Design review of a minibinder against a Knr4/Smi1-like protein

The target is a Knr4/Smi1-like domain-containing protein from Bacteroidota, and the sequence used may be a single domain of it.

Target sequence: MKEQTIKNIVDFHLKKWVDNELNSTPIDVEPDMADPNQDKNEEWRNWFPIDSKVTDAEIEEMENRIGHKFPSDYKTFLKHKHFYELQISEASFCEHPLNTWRASLTEMIFDGYPTEFLIDKGYIPFINWSDWGLLCFDTNRNKDDKNYPVVLWDHENANEFQDFSKDFYDLITKLDE

The starting binder is a 63-residue minibinder with two helices: MSPEDREFKRFRRRLRRHLLRMIANGNPPEEIRAMREQFKREYAEFRREFEARRRRRRRRRRR

Structure prediction before any mutation:
């Protein structure tokens, strides 16, 4: 099923992240996600994924703040695991820690690149692509079930968007290849 | 988030992308660990340089 496929892909890449010791960050890590056995003197703090505690009410609050609904497949993603970093291919997902995931997503949407090219035109950024771009939900198209197309925005061509994938499910399966 | 935080996050993403390429290429685990430690040192150097630049900017404002 689509939901279980999304969850399996996320679990595989988070396990890969942990197994290759990429699960550390130079910032403070919330206790519920921290490595309890790590030497306190180490500057980079280890973190571990935990089951997501994101609620439908919190998602609805974010949707009200941004003025658009999220795709159902992306809600499956948001409700699956918390993490500090997840990168698949060139896609760096928005940080998703236990207590601050809404602040992180709000920052990507409103405090990153100028909103006049993005959210003000109905494009919801949700992934940093490489060093130069954003993957966005295009809320102007395919509003049925809110399975928006995903488009690639290049900050050097601010008025142009390139079709990237059919929807979030297509995106994450494409990244996993 | 401050502009400094955004710049550090961008630097981290670049380093992680390089490590992911090494993993995909099948590099030995000891080489991946060595590169990870090198990236931590480069991050620390980047941070020190950034803070020194901030300090010089503050001195120019204090006339």
């Amino acid at each position: 099923m689509k939901e279980q496929t999304i969850k399996n892909i996320v679990d595989f890449h988070l396990k890969k992240w942990v197994d290759n010791e990429l699960n550390s960050t130079p910032i403070d890590v919330e206790p519920d996600m921290a490595d309890p056995n790590q030497d306190k003197n180490e500057e980079w703090r280890n973190w571990f994924p935990i089951d997501s505690k994101v609620t439908d009410a919190e998602i609805e609050e974010m949707e009200n703040r941004i003025g658009h609904k999220f795709p159902s497949d992306y809600k499956t993603f948001l409700k699956h695991k918390h993490f500090y970093e997840l990168q698949i291919s060139e896609a760096s997902f928005c940080e998703h820690p236990l207590n601050t995931w809404r602040a992180s997503l709000t920052e990507m949407i409103f405090d990153g690149y100028p909103t006049e090219f993005l959210i003000d035109k109905g494009y919801i950024p949700f992934i940093n692509w490489s060093d130069w771009g954003l993957l966005c939900f295009d809320t102007n198209r395919n509003k049925d079930d809110k399975n928006y197309p995903v488009v690639l925005w290049d900050h050097e061509n601010a008025n142009e968007f390139q079709d990237f994938s059919k929807d979030f499910y297509d995106l994450i399966t494409k990244l996993d290849e | 988030m401050s502009p400094e935080d955004r710049e550090f996050k961008r630097f981290r993403r670049r380093l992680r992308r390089h490590l992911l390429r090494m993993i995909a290429n099948g590099n030995p685990p000891e080489e991946i660990r060595a590169m990870r430690e090198q990236f931590k040192r480069e991050y620390a150097e980047f941070r020190r340089e950034f803070e020194a630049r901030r300090r010089r900017r503050r001195r120019r404002r204090r006339r």

The site on the target is largely acidic, with Glu21, Glu85, Glu90, Glu95, Glu107 and Asp131. It also offers nonpolar surface at Trp17, Leu22, Pro26 and Trp44, and polar strand residues at Gln87, Ser92 and Asn128. The binder meets it mainly through its arginine-rich first helix.

All structures and outcomes here are computed predictions, and none has been tested by experiment. Each variant is made from the current lead, initially the starting binder, and its changes are carried forward only if it improves on that lead.

1. When binder Arg10 is changed to Tyr, binding is predicted to weaken. Arg10, in the first helix, only grazes target Tyr113 and Asp131, and the variant cannot be placed reliably on the target. Losing a positive charge near an acidic surface may matter, but such light contacts do not explain the result.

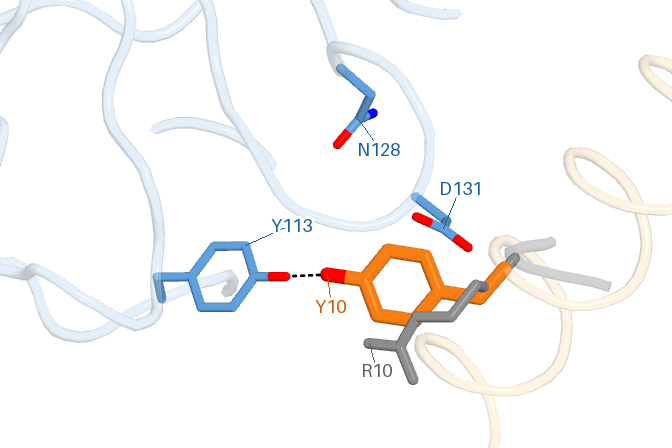
Binder Arg10 to Tyr is shown near target Tyr113, Asn128 and Asp131, with the old side chain gray, the new one orange and target residues blue. Here and below, any dashes link polar atoms that lie close in one sampled model; the discussion ignores those that don't recur across predictions.

2. The binder with Arg16 to Glu, Ile23 to Val and Arg33 to Glu is predicted to underperform the current lead by a wide margin. In the lead, first-helix Arg16 lies against target Trp17 and Leu22, hydrogen-bonds to the backbone of Leu22 and Ser24, and forms a salt bridge with Glu85. Binder Ile23 touches target Asn20, while Arg33 has no stable contact. The variant's placement is uncertain. Repulsion between the new Glu16 and target Glu85 is plausible, though no change is isolated.

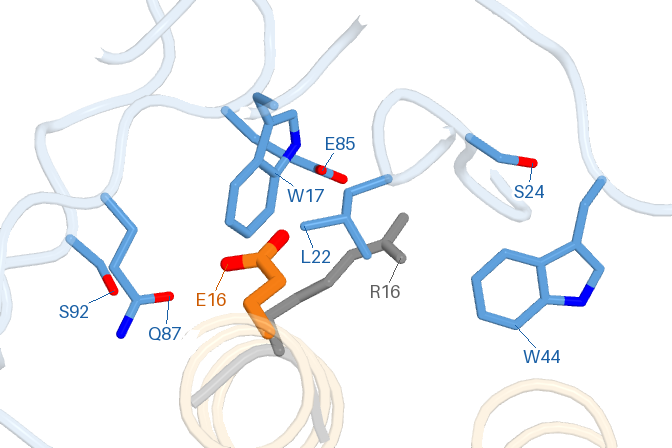
Binder Arg16 to Glu is shown among target residues including Trp17, Leu22, Ser24 and Glu85.

3. The Arg53 to Glu variant's affinity is estimated to be higher than that of the current lead. Neither side chain at this second-helix position holds a contact with the target, so contacts do not explain the gain. Glutamate may ease repulsion within the binder's arginine-rich tail. This variant becomes the current lead.

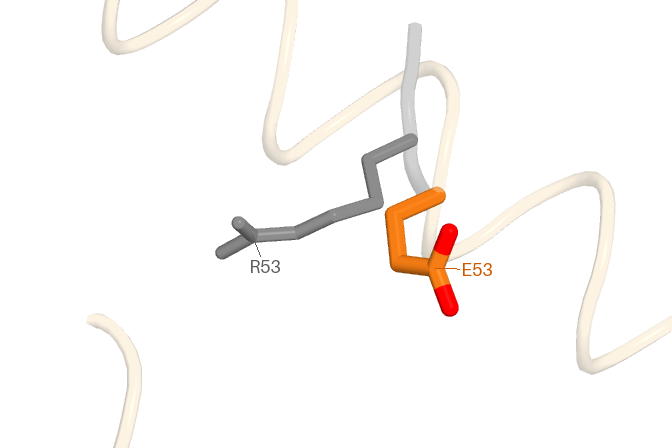
Binder Arg53 to Glu is shown with no target residue close enough to draw.

4. When binder Leu20 is changed to Arg, the modelled hold on the target should loosen. Leu20 extends from the first helix to rest against target Trp17, Leu22 and Gln87. No dependable binding arrangement emerges with arginine, whose long, charged side chain probably suits this largely nonpolar patch poorly.

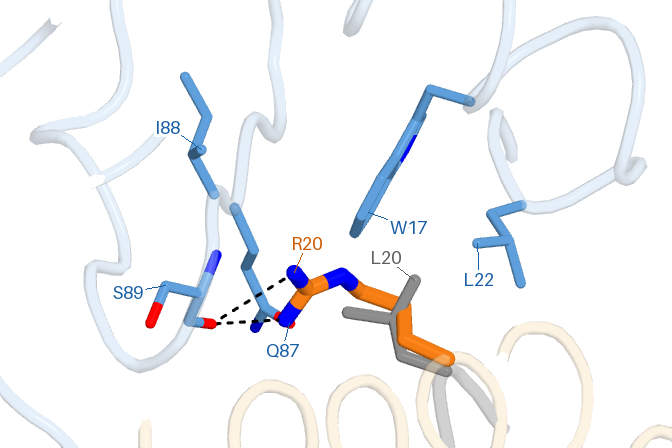
Binder Leu20 to Arg is shown with target Trp17, Leu22, Gln87, Ile88 and Ser89.

5. The binder with Arg12 to Glu, Arg16 to His and Arg17 to Gln is expected to underperform the current lead. All three first-helix arginines form salt bridges in the lead: Arg12 with target Glu85 and Glu95, Arg16 with target Glu85, and Arg17 with target Glu90 and Asp131. The variant's contacts cannot be assigned with confidence. Removing so much positive charge likely spoils the match to the site, but the individual effects cannot be separated.

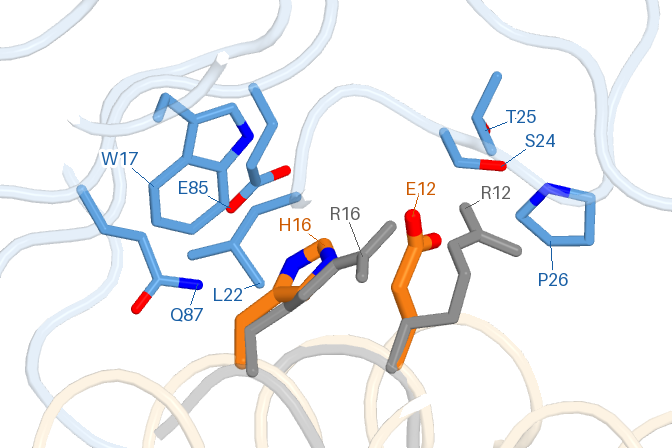
Binder Arg16 to His and Arg12 to Glu are shown near target residues including Trp17, Pro26 and Glu85.

6. The Arg14 to His variant's affinity is estimated to be close to that of the current lead. First-helix Arg14 leans on target Asp131, and histidine hydrogen-bonds to the same residue, apparently an even trade. Binder Lys9 and Arg21 gain salt bridges to target Glu95 and Glu90, respectively, without net benefit. The change is not kept.

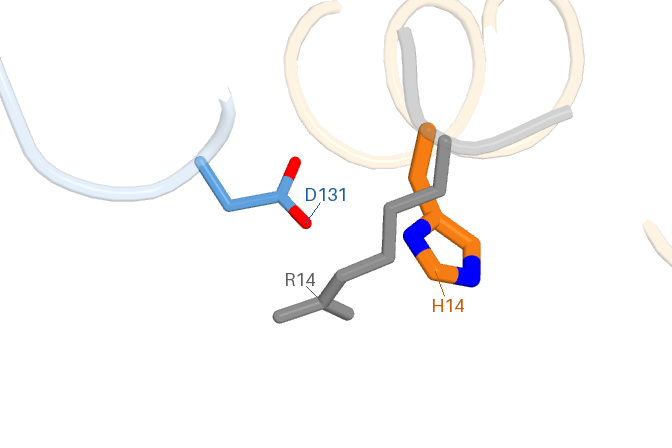
Binder Arg14 to His is shown beside target Asp131.

7. When Leu19 to Tyr, Ile23 to Leu and Arg36 to Lys are applied together, binding is expected to weaken. In the lead, binder Leu19 touches target Leu22, Ile23 touches target Asn20, and second-helix Arg36 forms a salt bridge with target Glu21. The variant has no reliable placement. The new shapes may fit this stretch of the target less well, but no single change can be blamed.

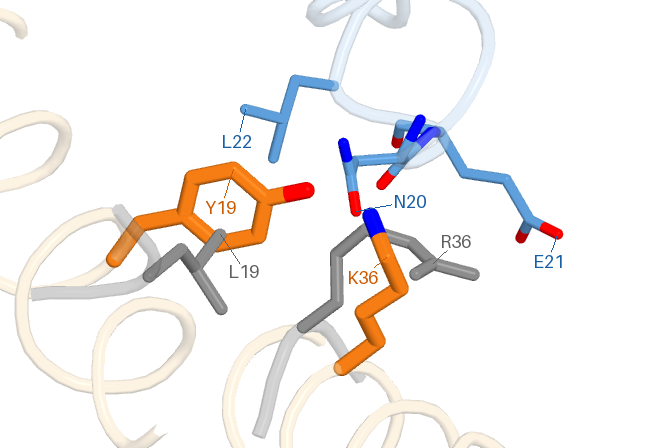
Binder Arg36 to Lys and Leu19 to Tyr are shown by target Asn20, Glu21 and Leu22, with the variant laid onto the earlier design's pose.

8. The binder with Leu20 to Ile is predicted to fall short of the current lead. Leucine's fit against target Trp17, Leu22 and Gln87 gives way to an uncertain arrangement. Since both isoleucine and arginine lose ground, the patch seems to need leucine's shape as well as its nonpolar character.

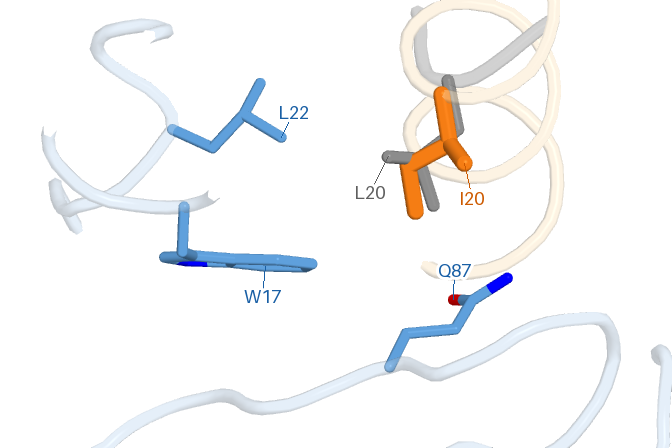
Binder Leu20 to Ile is shown with target Trp17, Leu22 and Gln87.

9. The Arg13 to Thr variant's affinity is estimated to be lower than that of the current lead. First-helix Arg13 lies across target Ser92 and Asn128, whereas the variant's position on the target is unclear. Threonine may be too short to cover that surface, and its branching near the backbone is less favorable in a helix.

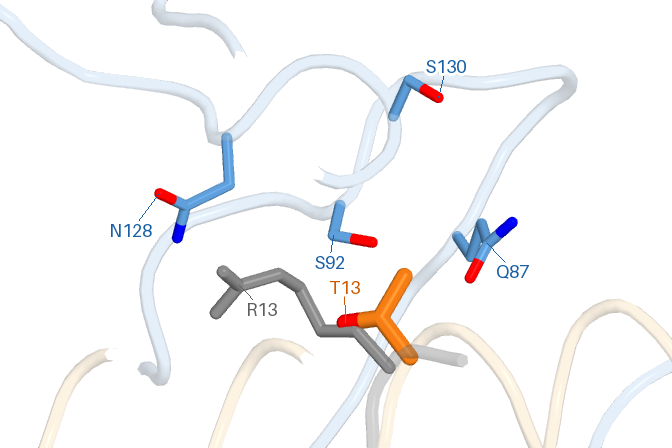
Binder Arg13 to Thr is shown with target Gln87, Ser92, Asn128 and Ser130.

10. When binder Arg16 is changed to Lys, binding is predicted to strengthen greatly. Lysine keeps the packing with target Trp17 and Leu22, the hydrogen bonds to the Leu22 and Ser24 backbone, and the Glu85 salt bridge. Elsewhere, binder Arg13 gains a backbone hydrogen bond with target Gln87, Arg17 settles against target Glu90, and Arg21 forms a salt bridge with it. Binder Arg12 loses its bridges to target Glu85 and Glu95. Lysine's compact charged tip may fit better and let the helix adjust. This variant becomes the current lead.

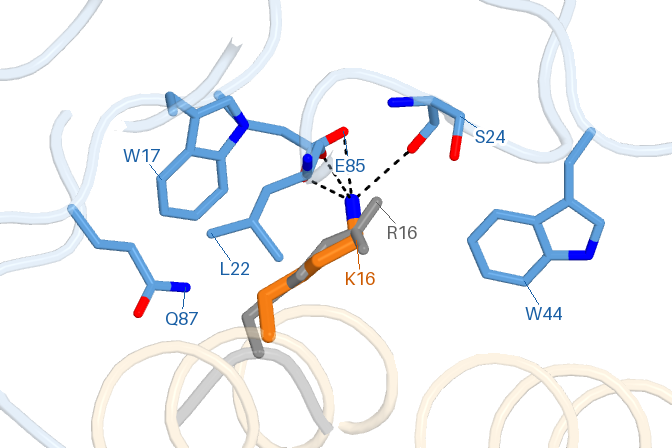
Binder Arg16 to Lys is shown among target residues including Trp17, Leu22, Ser24 and Glu85.

11. The binder with Lys9 to Ala, Ile23 to Val and Arg36 to Gln is predicted to outbind the current lead. Ala9 gives up salt bridges to target Glu95 and Glu107, and Val23 still touches target Asn20 but no longer Leu22. Gln36 hydrogen-bonds to the backbone of target Glu21, replacing arginine's salt bridge to that residue and its bond to the Asn20 backbone. Binder Arg17 gains a backbone hydrogen bond with target Gln87. Smaller side chains may help the binder settle, though none can be credited alone. All three changes are carried forward.

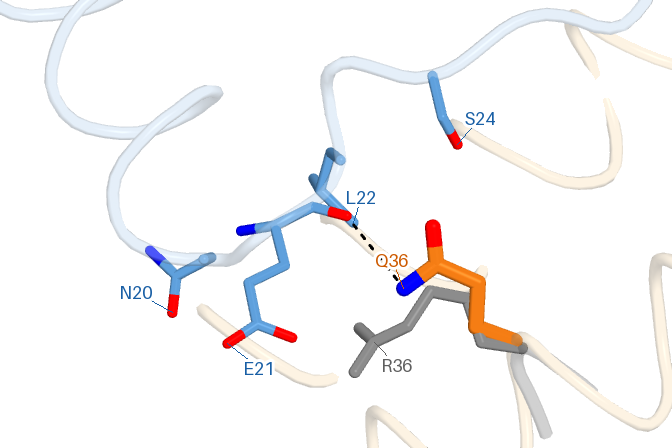
Binder Arg36 to Gln is shown with target Asn20, Glu21, Leu22 and Ser24.

12. With Pro3 to Glu, Arg14 to Lys and Lys40 to Gln, estimated affinity stays close to that of the current lead. Binder position 3 has no lasting target contact either way, and Lys14 only brushes target Asp131, where arginine rests more fully. Second-helix Gln40 lies against target Trp44, as lysine does. The interface changes little, and the lead stands.

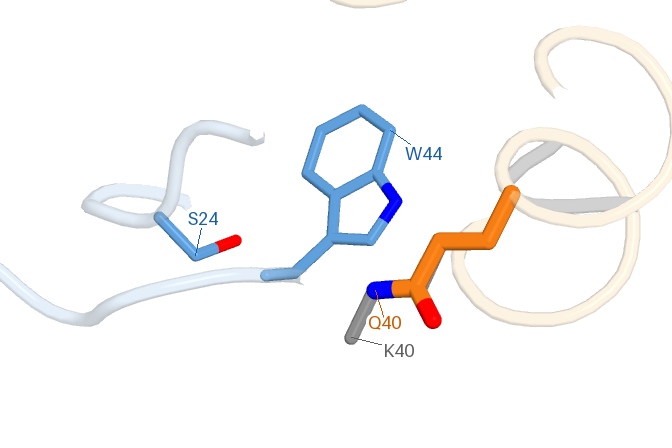
Binder Lys40 to Gln is shown with target Ser24 and Trp44.

13. When binder Arg13 is changed to Leu, the predicted interaction weakens. Leucine still covers target Ser92 and Asn128, but binder positions 13 and 17 both lose their backbone hydrogen bonds with target Gln87. Together with the threonine result, this suggests that arginine's reach and polar tip are useful here.

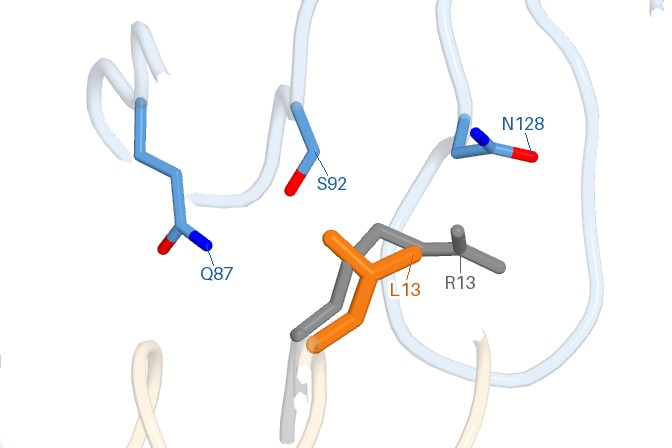
Binder Arg13 to Leu is shown with target Gln87, Ser92 and Asn128.

14. The binder with Leu19 to Pro is expected to fall far behind the current lead. Proline keeps the contact with target Leu22, and binder Val23 and Gln36 pick up contacts around target Lys16, Asn20 and Leu22. However, binder Arg17 loses its bond with target Gln87 and its packing and salt bridge with Glu90. Proline cannot donate a backbone hydrogen bond, so it probably distorts the first helix.

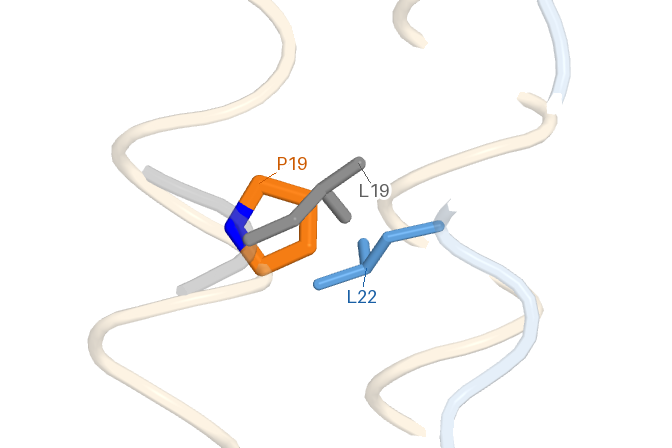
Binder Leu19 to Pro is shown beside target Leu22.

15. The Lys40 to Arg variant's affinity is estimated to be near that of the current lead. Arginine stays against target Trp44 and adds a hydrogen bond to target Ser24. With glutamine also tolerated, covering the tryptophan seems to matter more than the end group. The change is not kept.

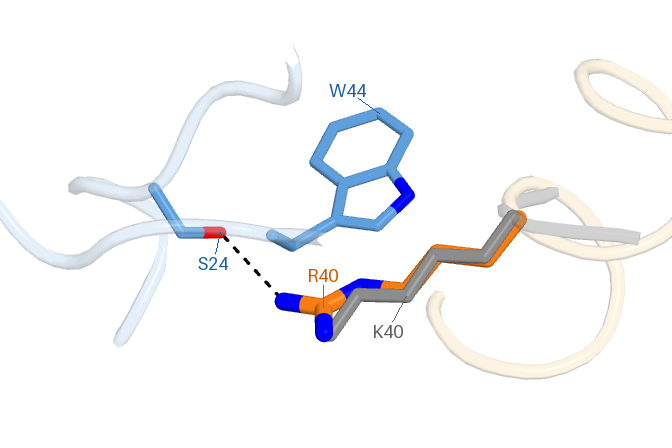
Binder Lys40 to Arg is shown with target Ser24 and Trp44.

16. When binder Arg14 to Lys is applied alone, predicted binding stays about the same. Both side chains rest against target Asp131, and histidine's similar result suggests a permissive position. The lead keeps arginine.

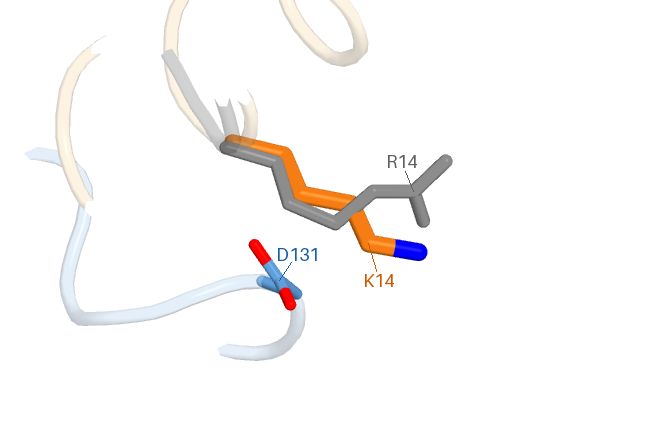
Binder Arg14 to Lys is shown beside target Asp131.

The best design overall is variant 11, which carries Lys9 to Ala, Arg16 to Lys, Ile23 to Val, Arg36 to Gln and Arg53 to Glu. It is predicted to bind far better than the starting binder, and its interface is modelled with confidence.

Final sequence: MSPEDREFARFRRRLKRHLLRMVANGNPPEEIRAMQEQFKREYAEFRREFEAERRRRRRRRRR

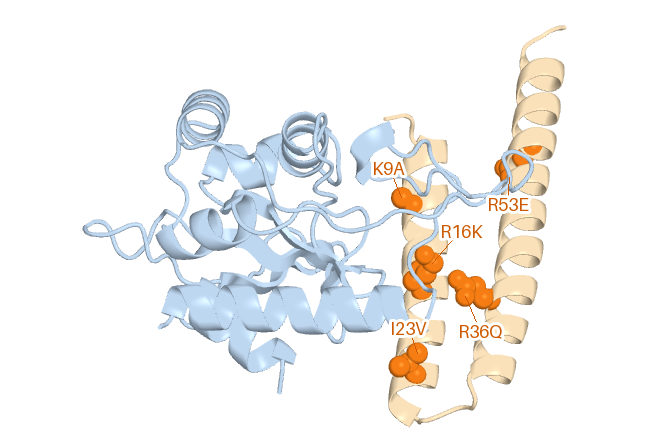
The final complex is shown with the target pale blue, the binder pale orange and the side chains that differ from the start as orange spheres.

For this target, the predictions favor an unbroken helix that combines well-placed positive charges with close nonpolar packing. At binder position 16 they prefer lysine, which reaches target Glu85 and the Leu22 and Ser24 backbone. They favor arginine at 13, against target Gln87, Ser92 and Asn128, and leucine at 20, against target Trp17. Binder Arg17 and Arg21 pair with target Glu90, binder Leu19 covers target Leu22, and binder Tyr43 covers target Pro26 and Trp44, although the best side chains at these positions are not established.

Binder positions 14 and 40 accept the polar alternatives tried. Ala9, Val23 and Gln36 are favored as a group, and Glu53 helps from outside the interface, so more positive charge is not always better despite the acidic site. The predictions argue against proline at 19, arginine or isoleucine at 20, threonine or leucine at 13, and combinations that strip positive charge from position 16 and its neighbors.